# Antibody variants against a PadR family regulator

The target is a PadR family transcriptional regulator from Actinomycetes.

Target sequence: MPPQPTATQLRKGVLELAILTLLAEEESYGAELVDRLSHHPGLAAPAGTVYPLLTRLTRAKALTTRWQESPVGPPRKYYSLTREGHELRTTLTEDWRLLVDAMTTLLPDPA

Starting antibody Fv, with heavy chain (HC) and light chain (LC) each numbered sequentially: VH: QVQLVQSGAEVKKPGASVKVSCKAFGYTFTDYEIHWVRQAPGQGLEWVGWIDPDDGDTNYAQKFQGRVTMTRDTSISTAYMELSRLRSDDTAVYYCARDDYKIDTFDIWGQGTMVTVSS VL: DIQMTQSPSSVSASVGDRVTIACRASESIRKNLNWYQQRPGKAPQLLIYAATYLLSGVPSRFSGSGSGTDFTLTINSLQPEDFATYYCQQFDPNIGTFGGGTKLEIK

Co-folded model of the target and the binder:
Amino acid sequence: MPPQPTATQLRKGVLELAILTLLAEEESYGAELVDRLSHHPGLAAPAGTVYPLLTRLTRAKALTTRWQESPVGPPRKYYSLTREGHELRTTLTEDWRLLVDAMTTLLPDPA
Amino acid sequence: QVQLVQSGAEVKKPGASVKVSCKAFGYTFTDYEIHWVRQAPGQGLEWVGWIDPDDGDTNYAQKFQGRVTMTRDTSISTAYMELSRLRSDDTAVYYCARDDYKIDTFDIWGQGTMVTVSS
Amino acid sequence: DIQMTQSPSSVSASVGDRVTIACRASESIRKNLNWYQQRPGKAPQLLIYAATYLLSGVPSRFSGSGSGTDFTLTINSLQPEDFATYYCQQFDPNIGTFGGGTKLEIK
């Protein structure tokens, strides 16, 4: 039974918001998005984690896709935010800020 | 080898239920959705629905809503499709297929399960 | 729901012929269209995805074209192994809708 410990579950929730935020800046294809996340050390995630999240967000109508011809190799599937995706991003950002405030209160101050 | 292996043929009477299994080999079962597609004798392919094996989420074609239930057991890498209140026009070969998220295709198909509904 | 209409429903052709199969979507699906080949008694096999991209290992005599609502599968210089049924499929993240199929028979 593969473990999905608490650290993985904590990051998964933040990772959806990170993906929406990066796509609000600029549309991306899957491999490119994995690379963009890797430039943020706490948000780096393998393709096997990112692609299922992209699929779920697309099914939820938060993302839309298009095929673009590639000069080298197979066509690329680009992801971009829909109106619903922008709304979801706003909601998750608000929830994130509330969560940060709550955890800042609960966690001990460094001595 | 990556493959999907389905349960054997079934013969059922009208009004009964059937449960078809689809066991995955050679890949991480929870990373890919499983779709079910049926084909009546001499007819075309008809999409039935999908299941996400990771969280158990499903979506069914409207025609089957209320009669189909898709489940999975991740400990044995197996997806199931149960169709209830069977009618003679449910006679078909039922396929499971893996959805390749990267290219939006059914890249691996099971061998099919013949379900015959007759009085 | 999007409806996929294939034509013709069957075609008879000879080895070496050029065959064209049409698929029409009831509303624009952009390039979200796949083509499958199904031999008798076998599960379907993918030929083309994204309307035009030939899967590795598929012979170059197969080609796909189209965007929006009108799509075409073309087989140039038909071979004996190409006699099968061909299905188009609209792929939406939530739904996979197939056309009615085109049976290609040897004359």
């Amino acid at each position: 039974m593969p473990p999905q410990p608490t650290a993985t579950q904590l990051r998964k929730g933040v990772l959806e918001l990170a993906i929406l935020t990066l796509l609000a800046e600029e549309e991306s294809y899957g491999a490119e998005l994995v690379d963009r996340l890797s430039h943020h050390p706490g948000l780096a995630a393998p393709a096997g984690t990112v692609y299922p999240l992209l699929t779920r967000l697309t099914r939820a109508k938060a993302l839309t896709t298009r095929w673009q011809e590639s000069p080298v190799g197979p066509p690329r599937k680009y992801y971009s935010l829909t109106r619903e995706g922008h709304e979801l991003r706003t909601t998750l950002t608000e929830d994130w800020r509330l969560l940060v405030d709550a955890m800042t209160t609960l966690l001990p101050d460094p001595a | 080898q990556v493959q999907l292996v389905q349960s054997g043929a079934e013969v059922k009477k009208p009004g009964a239920s059937v449960k078809v299994s689809c066991k995955a080999f050679g890949y991480t079962f929870t990373d890919y959705e499983i779709h079910w597609v049926r084909q009546a004798p001499g007819q075309g392919l008809e999409w039935v629905g999908w299941i996400d094996p990771d969280d158990g989420d499903t979506n069914y074609a409207q025609k089957f809503q209320g009669r189909v239930t898709m489940t999975r057991d991740t400990s044995i890498s197996t997806a199931y499709m149960e169709l209830s209140r069977l009618r003679s026009d449910d006679t078909a070969v039922y396929y499971c297929a893996r959805d390749d998220y990267k290219i939006d295709t059914f890249d691996i198909w099971g061998q099919g399960t013949m379900v015959t509904v007759s009085s | 729901d999007i409806q996929m209409t294939q034509s013709p429903s069957s075609v008879s052709a000879s080895v070496g012929d050029r065959v064209t199969i049409a698929c029409r979507a009831s509303e624009s699906i952009r390039k979200n269209l796949n083509w499958y080949q199904q031999r008798p008694g076998k599960a379907p096999q993918l030929l083309i995805y994204a309307a035009t991209y030939l899967l590795s290992g598929v012979p170059s005599r197969f080609s796909g074209s189209g965007s929006g609502t009108d799509f075409t599968l073309t087989i140039n210089s038909l071979q004996p192994e190409d006699f099968a049924t061909y299905y188009c499929q609209q792929f939406d993240p939530n739904i996979g809708t197939f056309g009615g199929g085109t049976k290609l028979e040897i004359k």

All structures and binding outcomes here are computational predictions, and none has been measured.

## The proline loop and the basic helices

Q: If LC tyrosine 53 to methionine were the only difference from the starting baseline, would predicted binding stay the same?

A: No, it would fall sharply. In CDR-L2, Tyr53 rests against the target's loop residues Pro74 and Pro75, while the methionine candidate has no reliably modelled pose. A flat aromatic ring probably suits prolines better than a flexible chain does. The baseline stands.

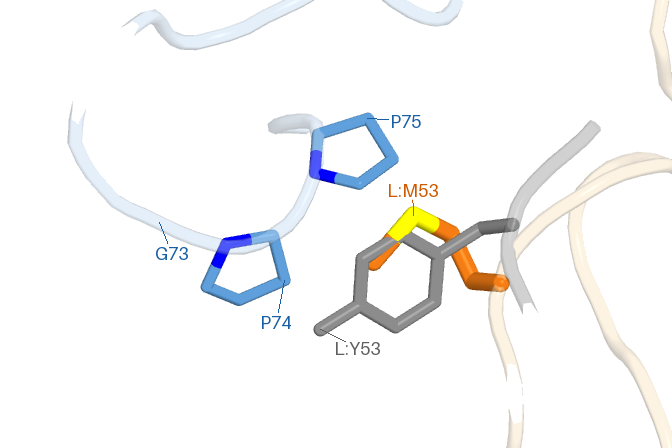
LC tyrosine 53 to methionine near target Gly73, Pro74 and Pro75, with the old side chain gray, the new one orange and target residues blue. The close-ups each come from a single predicted structure, whose polar contacts are dashed; a bond that most other predictions lack is treated as absent in the text.

Q: What would you expect from HC aspartate 54 to tryptophan?

A: Expect roughly unchanged binding. Asp54 in CDR-H2 forms salt bridges with target Lys12 and Arg56, whereas tryptophan lies against Arg56. That packing may offset the lost charge pairing. The mutation is not kept.

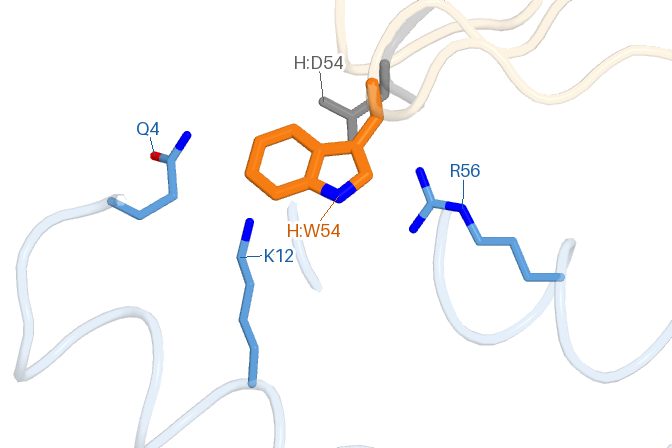
HC aspartate 54 to tryptophan near target Gln4, Lys12 and Arg56.

Q: Would ordering HC isoleucine 103 to methionine give me a better binder?

A: No, the prediction is an equivalent one. Ile103 in CDR-H3 packs against target Trp67, which methionine only grazes. This particular contact seems to tolerate loosening, and the baseline keeps isoleucine.

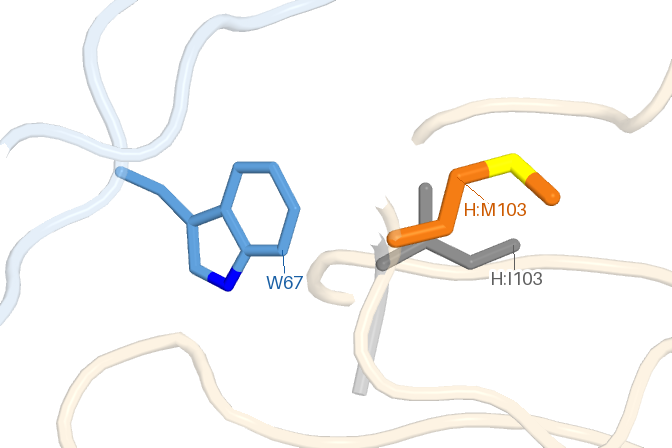
HC isoleucine 103 to methionine beside target Trp67.

Q: Would HC tryptophan 50 to tyrosine count as affinity maturation?

A: No, predicted affinity stays flat. Either ring at this CDR-H2 position lies against target Arg59, so the smaller aromatic appears adequate. Nearby, HC Asp54 loses its salt bridge to target Arg56 without an evident net cost. Tryptophan stays.

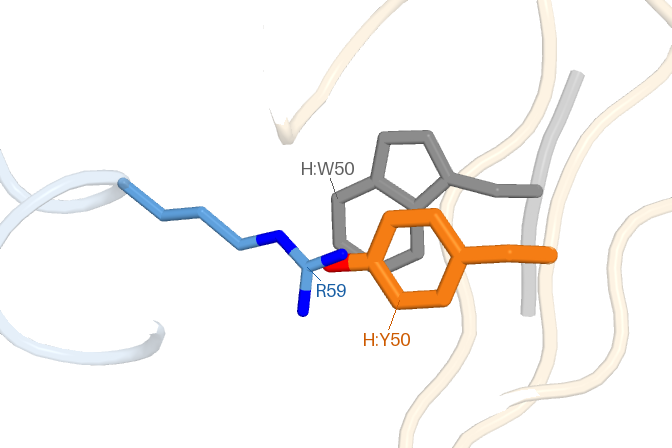
HC tryptophan 50 to tyrosine beside target Arg59.

Q: Does HC histidine 35 to asparagine enhance binding?

A: No, computed binding is essentially unaltered. His35 in CDR-H1 only brushes target Arg59, and asparagine makes no consistent contact with the target. There is probably little to lose here, and the mutation is set aside.

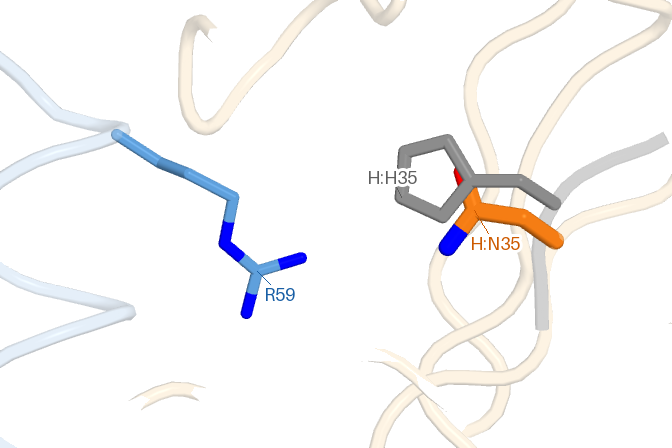
HC histidine 35 to asparagine near target Arg59.

Q: With LC tyrosine 53 to isoleucine as the sole change, would modelled binding hold steady?

A: No, it would drop steeply. Tyrosine covers target Pro74 and Pro75, but with isoleucine the complex cannot be placed with confidence. Taken with the methionine result, this suggests that hydrophobicity alone is not enough at the loop. Tyrosine remains.

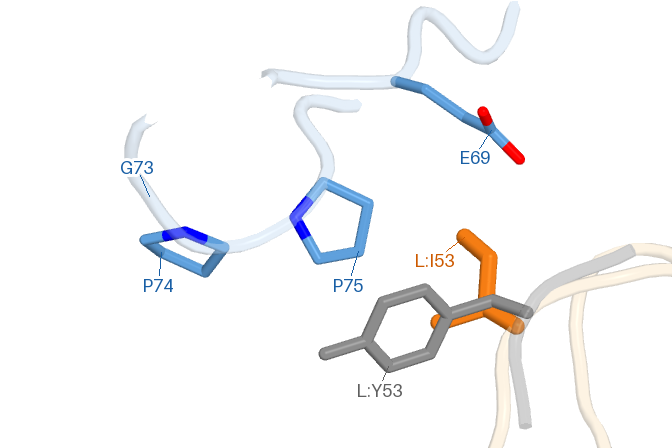
LC tyrosine 53 to isoleucine near target Glu69, Gly73, Pro74 and Pro75.

Q: What would you expect from combining LC alanine 50 to leucine with LC tyrosine 53 to valine?

A: Expect weaker binding, most likely. In CDR-L2, Leu50 keeps alanine's contact with target Trp67 and adds Pro75, while Val53 loses Pro74 and hardly reaches Pro75. LC Tyr49 also comes off target Trp67, HC Asp104 stops packing against target Lys77, and LC Arg30 loses its hydrogen bond to the target's Thr65 backbone. Neither mutation can be blamed alone, and both are dropped.

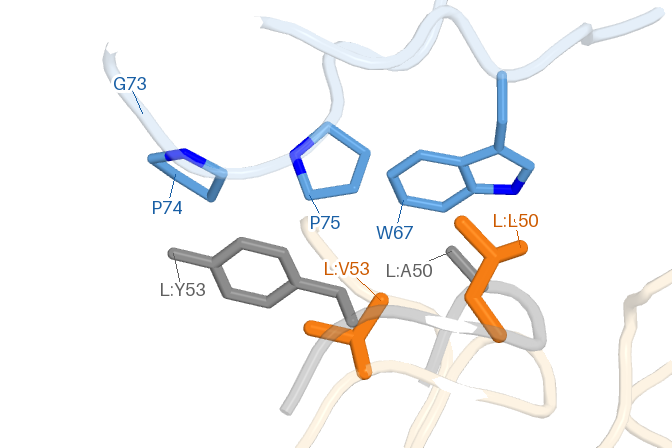
LC alanine 50 to leucine and tyrosine 53 to valine near target Trp67, Gly73, Pro74 and Pro75.

## Around target Arg59, Lys77 and Glu69

Q: Would ordering HC glutamate 33 to aspartate improve on the binder I have?

A: Yes, it is predicted to bind better. Glu33 in CDR-H1 both packs against target Arg59 and forms a salt bridge with it, while aspartate keeps only the bridge. The shorter acid may hold the charge with less flexibility to give up, though the contacts alone do not explain the gain. This candidate becomes the baseline.

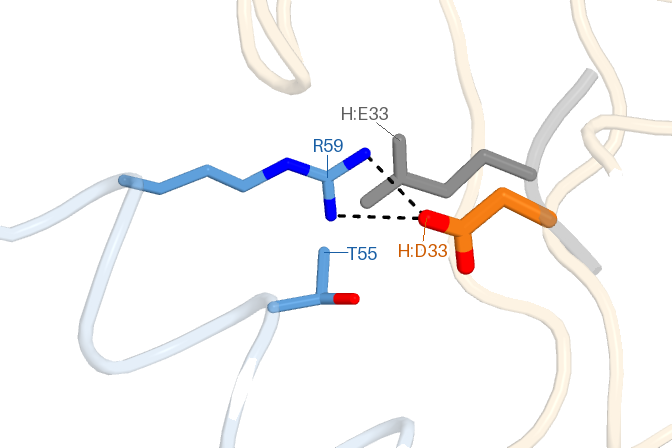
HC glutamate 33 to aspartate near target Thr55 and Arg59.

Q: Would HC aspartate 104 to glycine plus LC proline 93 to leucine mature affinity?

A: No, the pair severely erodes predicted affinity. Asp104 in CDR-H3 lies against target Lys77 and pairs with its charge. Pro93 in CDR-L3 sits on target Thr58 and Arg59, with a hydrogen bond from its backbone to Arg59. The candidate yields no dependable pose, so the lost charge, the lost proline rigidity or both could be responsible. Neither mutation is kept.

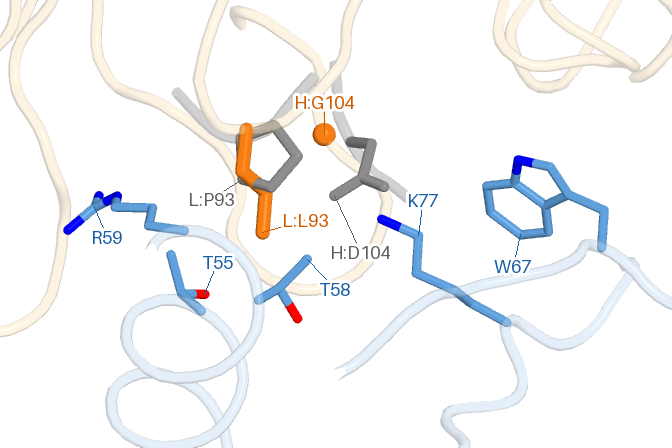
LC proline 93 to leucine and HC aspartate 104 to glycine near target Thr58, Arg59, Trp67 and Lys77.

Q: Does LC tyrosine 49 to phenylalanine, together with LC tyrosine 53 to phenylalanine, enhance binding?

A: No, modelled binding is about the same. Framework residue 49 still meets target Trp67 and Pro75, and residue 53 covers Gly73, Pro74 and Pro75 as it does in the current baseline. The rings seem to matter more than their hydroxyls. Both tyrosines stay.

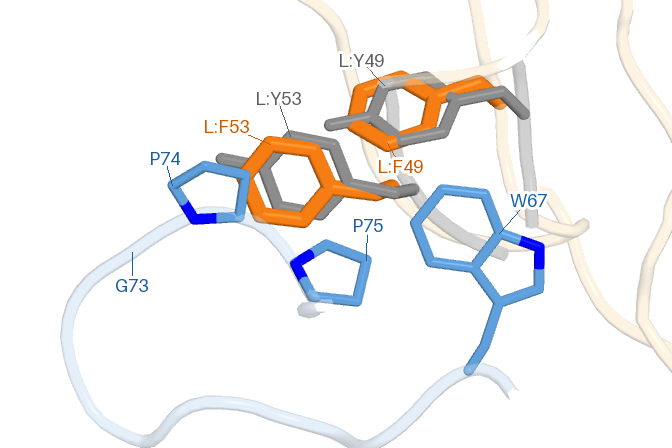
LC tyrosines 49 and 53 to phenylalanine near target Trp67, Gly73, Pro74 and Pro75.

Q: If LC threonine 52 to asparagine were the only difference from the baseline, would predicted binding remain the same?

A: Yes, roughly. Thr52 in CDR-L2 scarcely reaches target Glu69, while asparagine forms a hydrogen bond with it. Such a bond may do little more than replace bonds to water. The baseline is unchanged.

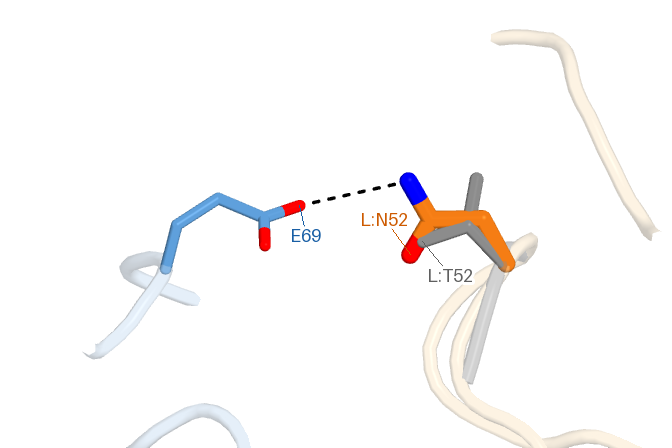
LC threonine 52 to asparagine beside target Glu69.

Q: What would you expect if HC aspartate 104 to threonine were tested against the target?

A: Expect much weaker binding. A hydrogen bond replaces aspartate's salt bridge and packing with target Lys77, and the backbone of HC Tyr101 loses its own bond to that lysine. The negative charge probably helps hold Lys77 against CDR-H3, so a neutral polar group is a poor substitute. Aspartate stays.

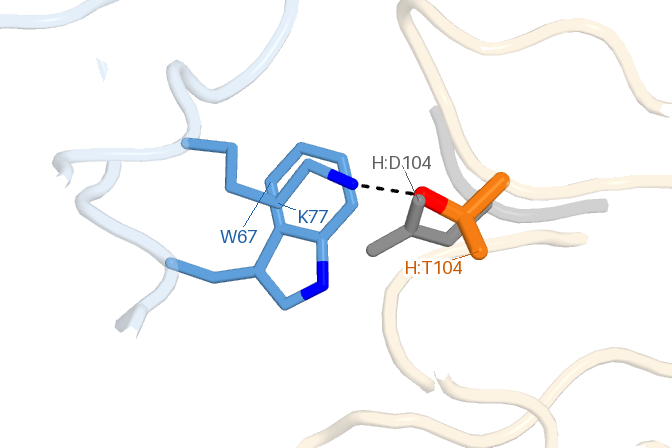
HC aspartate 104 to threonine near target Trp67 and Lys77.

## The helix around target Pro52 and the rest of the site

Q: Would ordering HC aspartate 31 to threonine with HC aspartate 55 to asparagine give me a better binder?

A: Yes, a better one is predicted. In CDR-H1, Asp31 packs against target Gly48, whereas threonine lightly touches Gly48 and Pro52. In CDR-H2, residue 55 only skims target Arg56 either way. Removing acids that lack a firm charge partner may lower the cost of shedding water, but the contacts give no clear explanation and neither mutation is tested alone. Both enter the baseline.

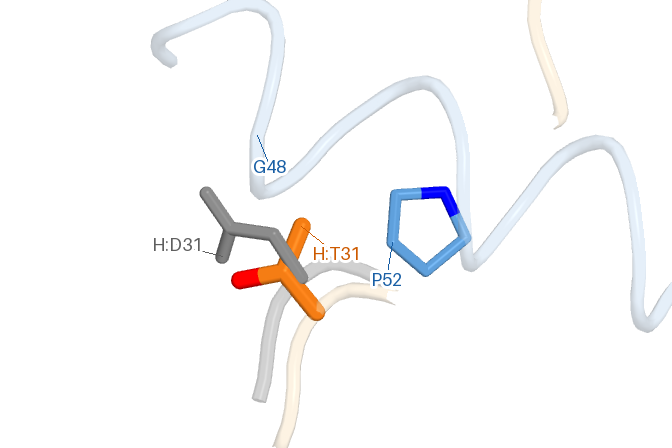
HC aspartate 31 to threonine near target Gly48 and Pro52.

Q: Would HC aspartate 104 to arginine plus LC tyrosine 53 to valine be an affinity-maturing change?

A: No, computed affinity erodes greatly. Arg104 gives up the salt bridge to target Lys77 and brings a positive charge close to target Arg59. Val53 retains only Pro75 from the loop that tyrosine covers. The HC Tyr101 backbone also loses Lys77, and LC Tyr49 loses Pro75. Repulsion and poorer packing may both contribute, and the pair is discarded.

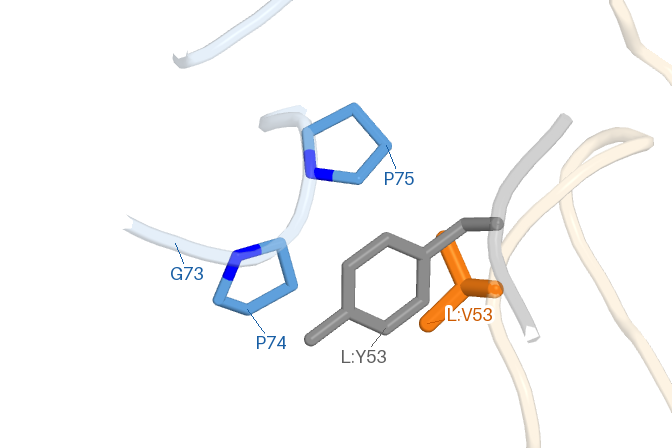
LC tyrosine 53 to valine near target Gly73, Pro74 and Pro75.

Q: Does the candidate with HC tyrosine 101 to methionine and LC glycine 96 to threonine enhance binding?

A: Yes, it enhances predicted binding. In CDR-H3, residue 101 shifts its packing from target Tyr51 to Pro52 and Thr55 and keeps its backbone bond to Lys77. Residue 96 in CDR-L3 has no persistent target contact in either form. Relative to the baseline, HC Asp54 gains a salt bridge to target Lys12, and LC Asn94 a hydrogen bond to the target's Arg59 backbone. Methionine may fit the helix better, or threonine may steady its own loop, but their effects cannot be separated. Both are carried forward.

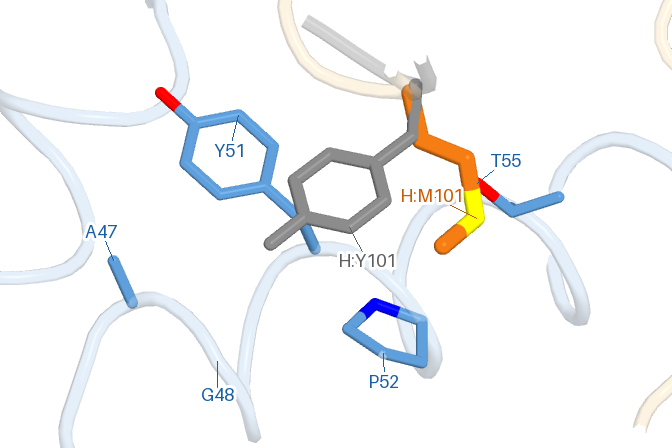
HC tyrosine 101 to methionine near target Tyr51, Pro52 and Thr55.

Q: If HC aspartate 33 to serine and LC tyrosine 53 to methionine were the only differences, would modelled binding remain the same?

A: No, it would decrease. Ser33 offers target Arg59 a hydrogen bond in place of a salt bridge, although HC Asp99 picks up a bridge to that arginine. Met53 reaches target Pro74 and Pro75 but loses Gly73. LC Tyr49 also leaves Pro75, and LC Thr52 loses a hydrogen bond it makes to target Glu69 in this baseline. The earlier methionine result casts suspicion on position 53, though serine's share is unknown. Neither is adopted.

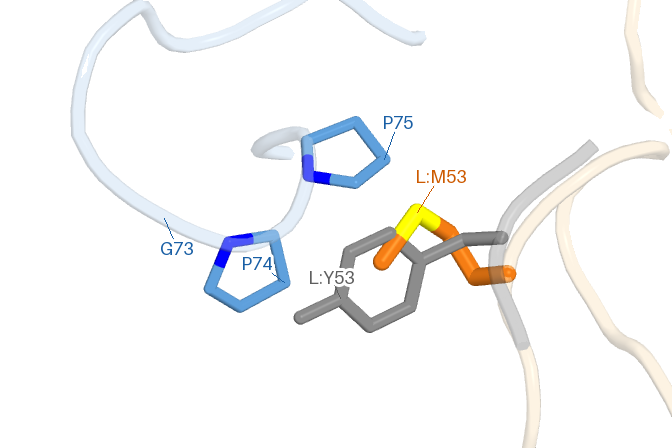
LC tyrosine 53 to methionine near target Gly73, Pro74 and Pro75.

## The whole interface

The best design combines HC aspartate 31 to threonine, glutamate 33 to aspartate, aspartate 55 to asparagine and tyrosine 101 to methionine with LC glycine 96 to threonine. Its interface is confidently modelled, and it is predicted to bind far better than the start.

Its sequence: VH: QVQLVQSGAEVKKPGASVKVSCKAFGYTFTTYDIHWVRQAPGQGLEWVGWIDPDNGDTNYAQKFQGRVTMTRDTSISTAYMELSRLRSDDTAVYYCARDDMKIDTFDIWGQGTMVTVSS VL: DIQMTQSPSSVSASVGDRVTIACRASESIRKNLNWYQQRPGKAPQLLIYAATYLLSGVPSRFSGSGSGTDFTLTINSLQPEDFATYYCQQFDPNITTFGGGTKLEIK

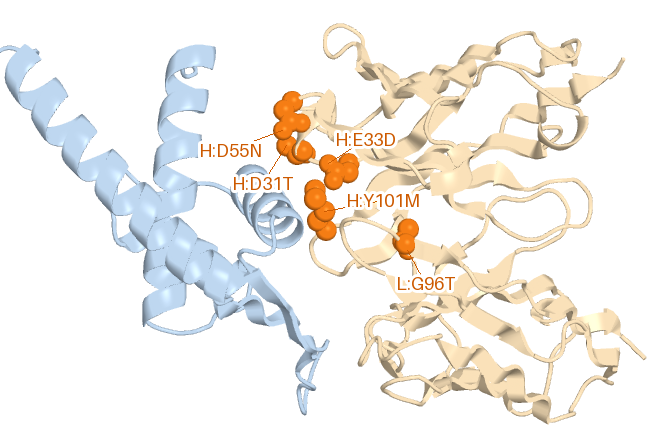
The final complex, with the target pale blue, the binder pale orange and side chains that differ from the start as orange spheres.

The predictions favor well-placed acids facing the target's basic residues, above all HC Asp104 against Lys77. Facing Arg59, they prefer aspartate to glutamate at HC 33 and accept tryptophan or tyrosine at HC 50. HC Asp52 and Asp54 pair with Arg56, though position 54 also tolerates tryptophan.

They also favor an aromatic ring at LC 53 over the target's proline loop, alongside the ring at LC 49 against Trp67 and Pro75. Tyrosine and phenylalanine serve about equally. Neutral HC Thr31 and Asn55 are favored as a pair, as are HC Met101 and LC Thr96.

The predictions argue against removing or reversing the charge at HC 104 and against aliphatic side chains at LC 53. Leucine at LC 50 or 93 deserves caution, though each appears only with another suspect mutation. An added hydrogen bond, as at LC 52, does not by itself ensure better predicted binding.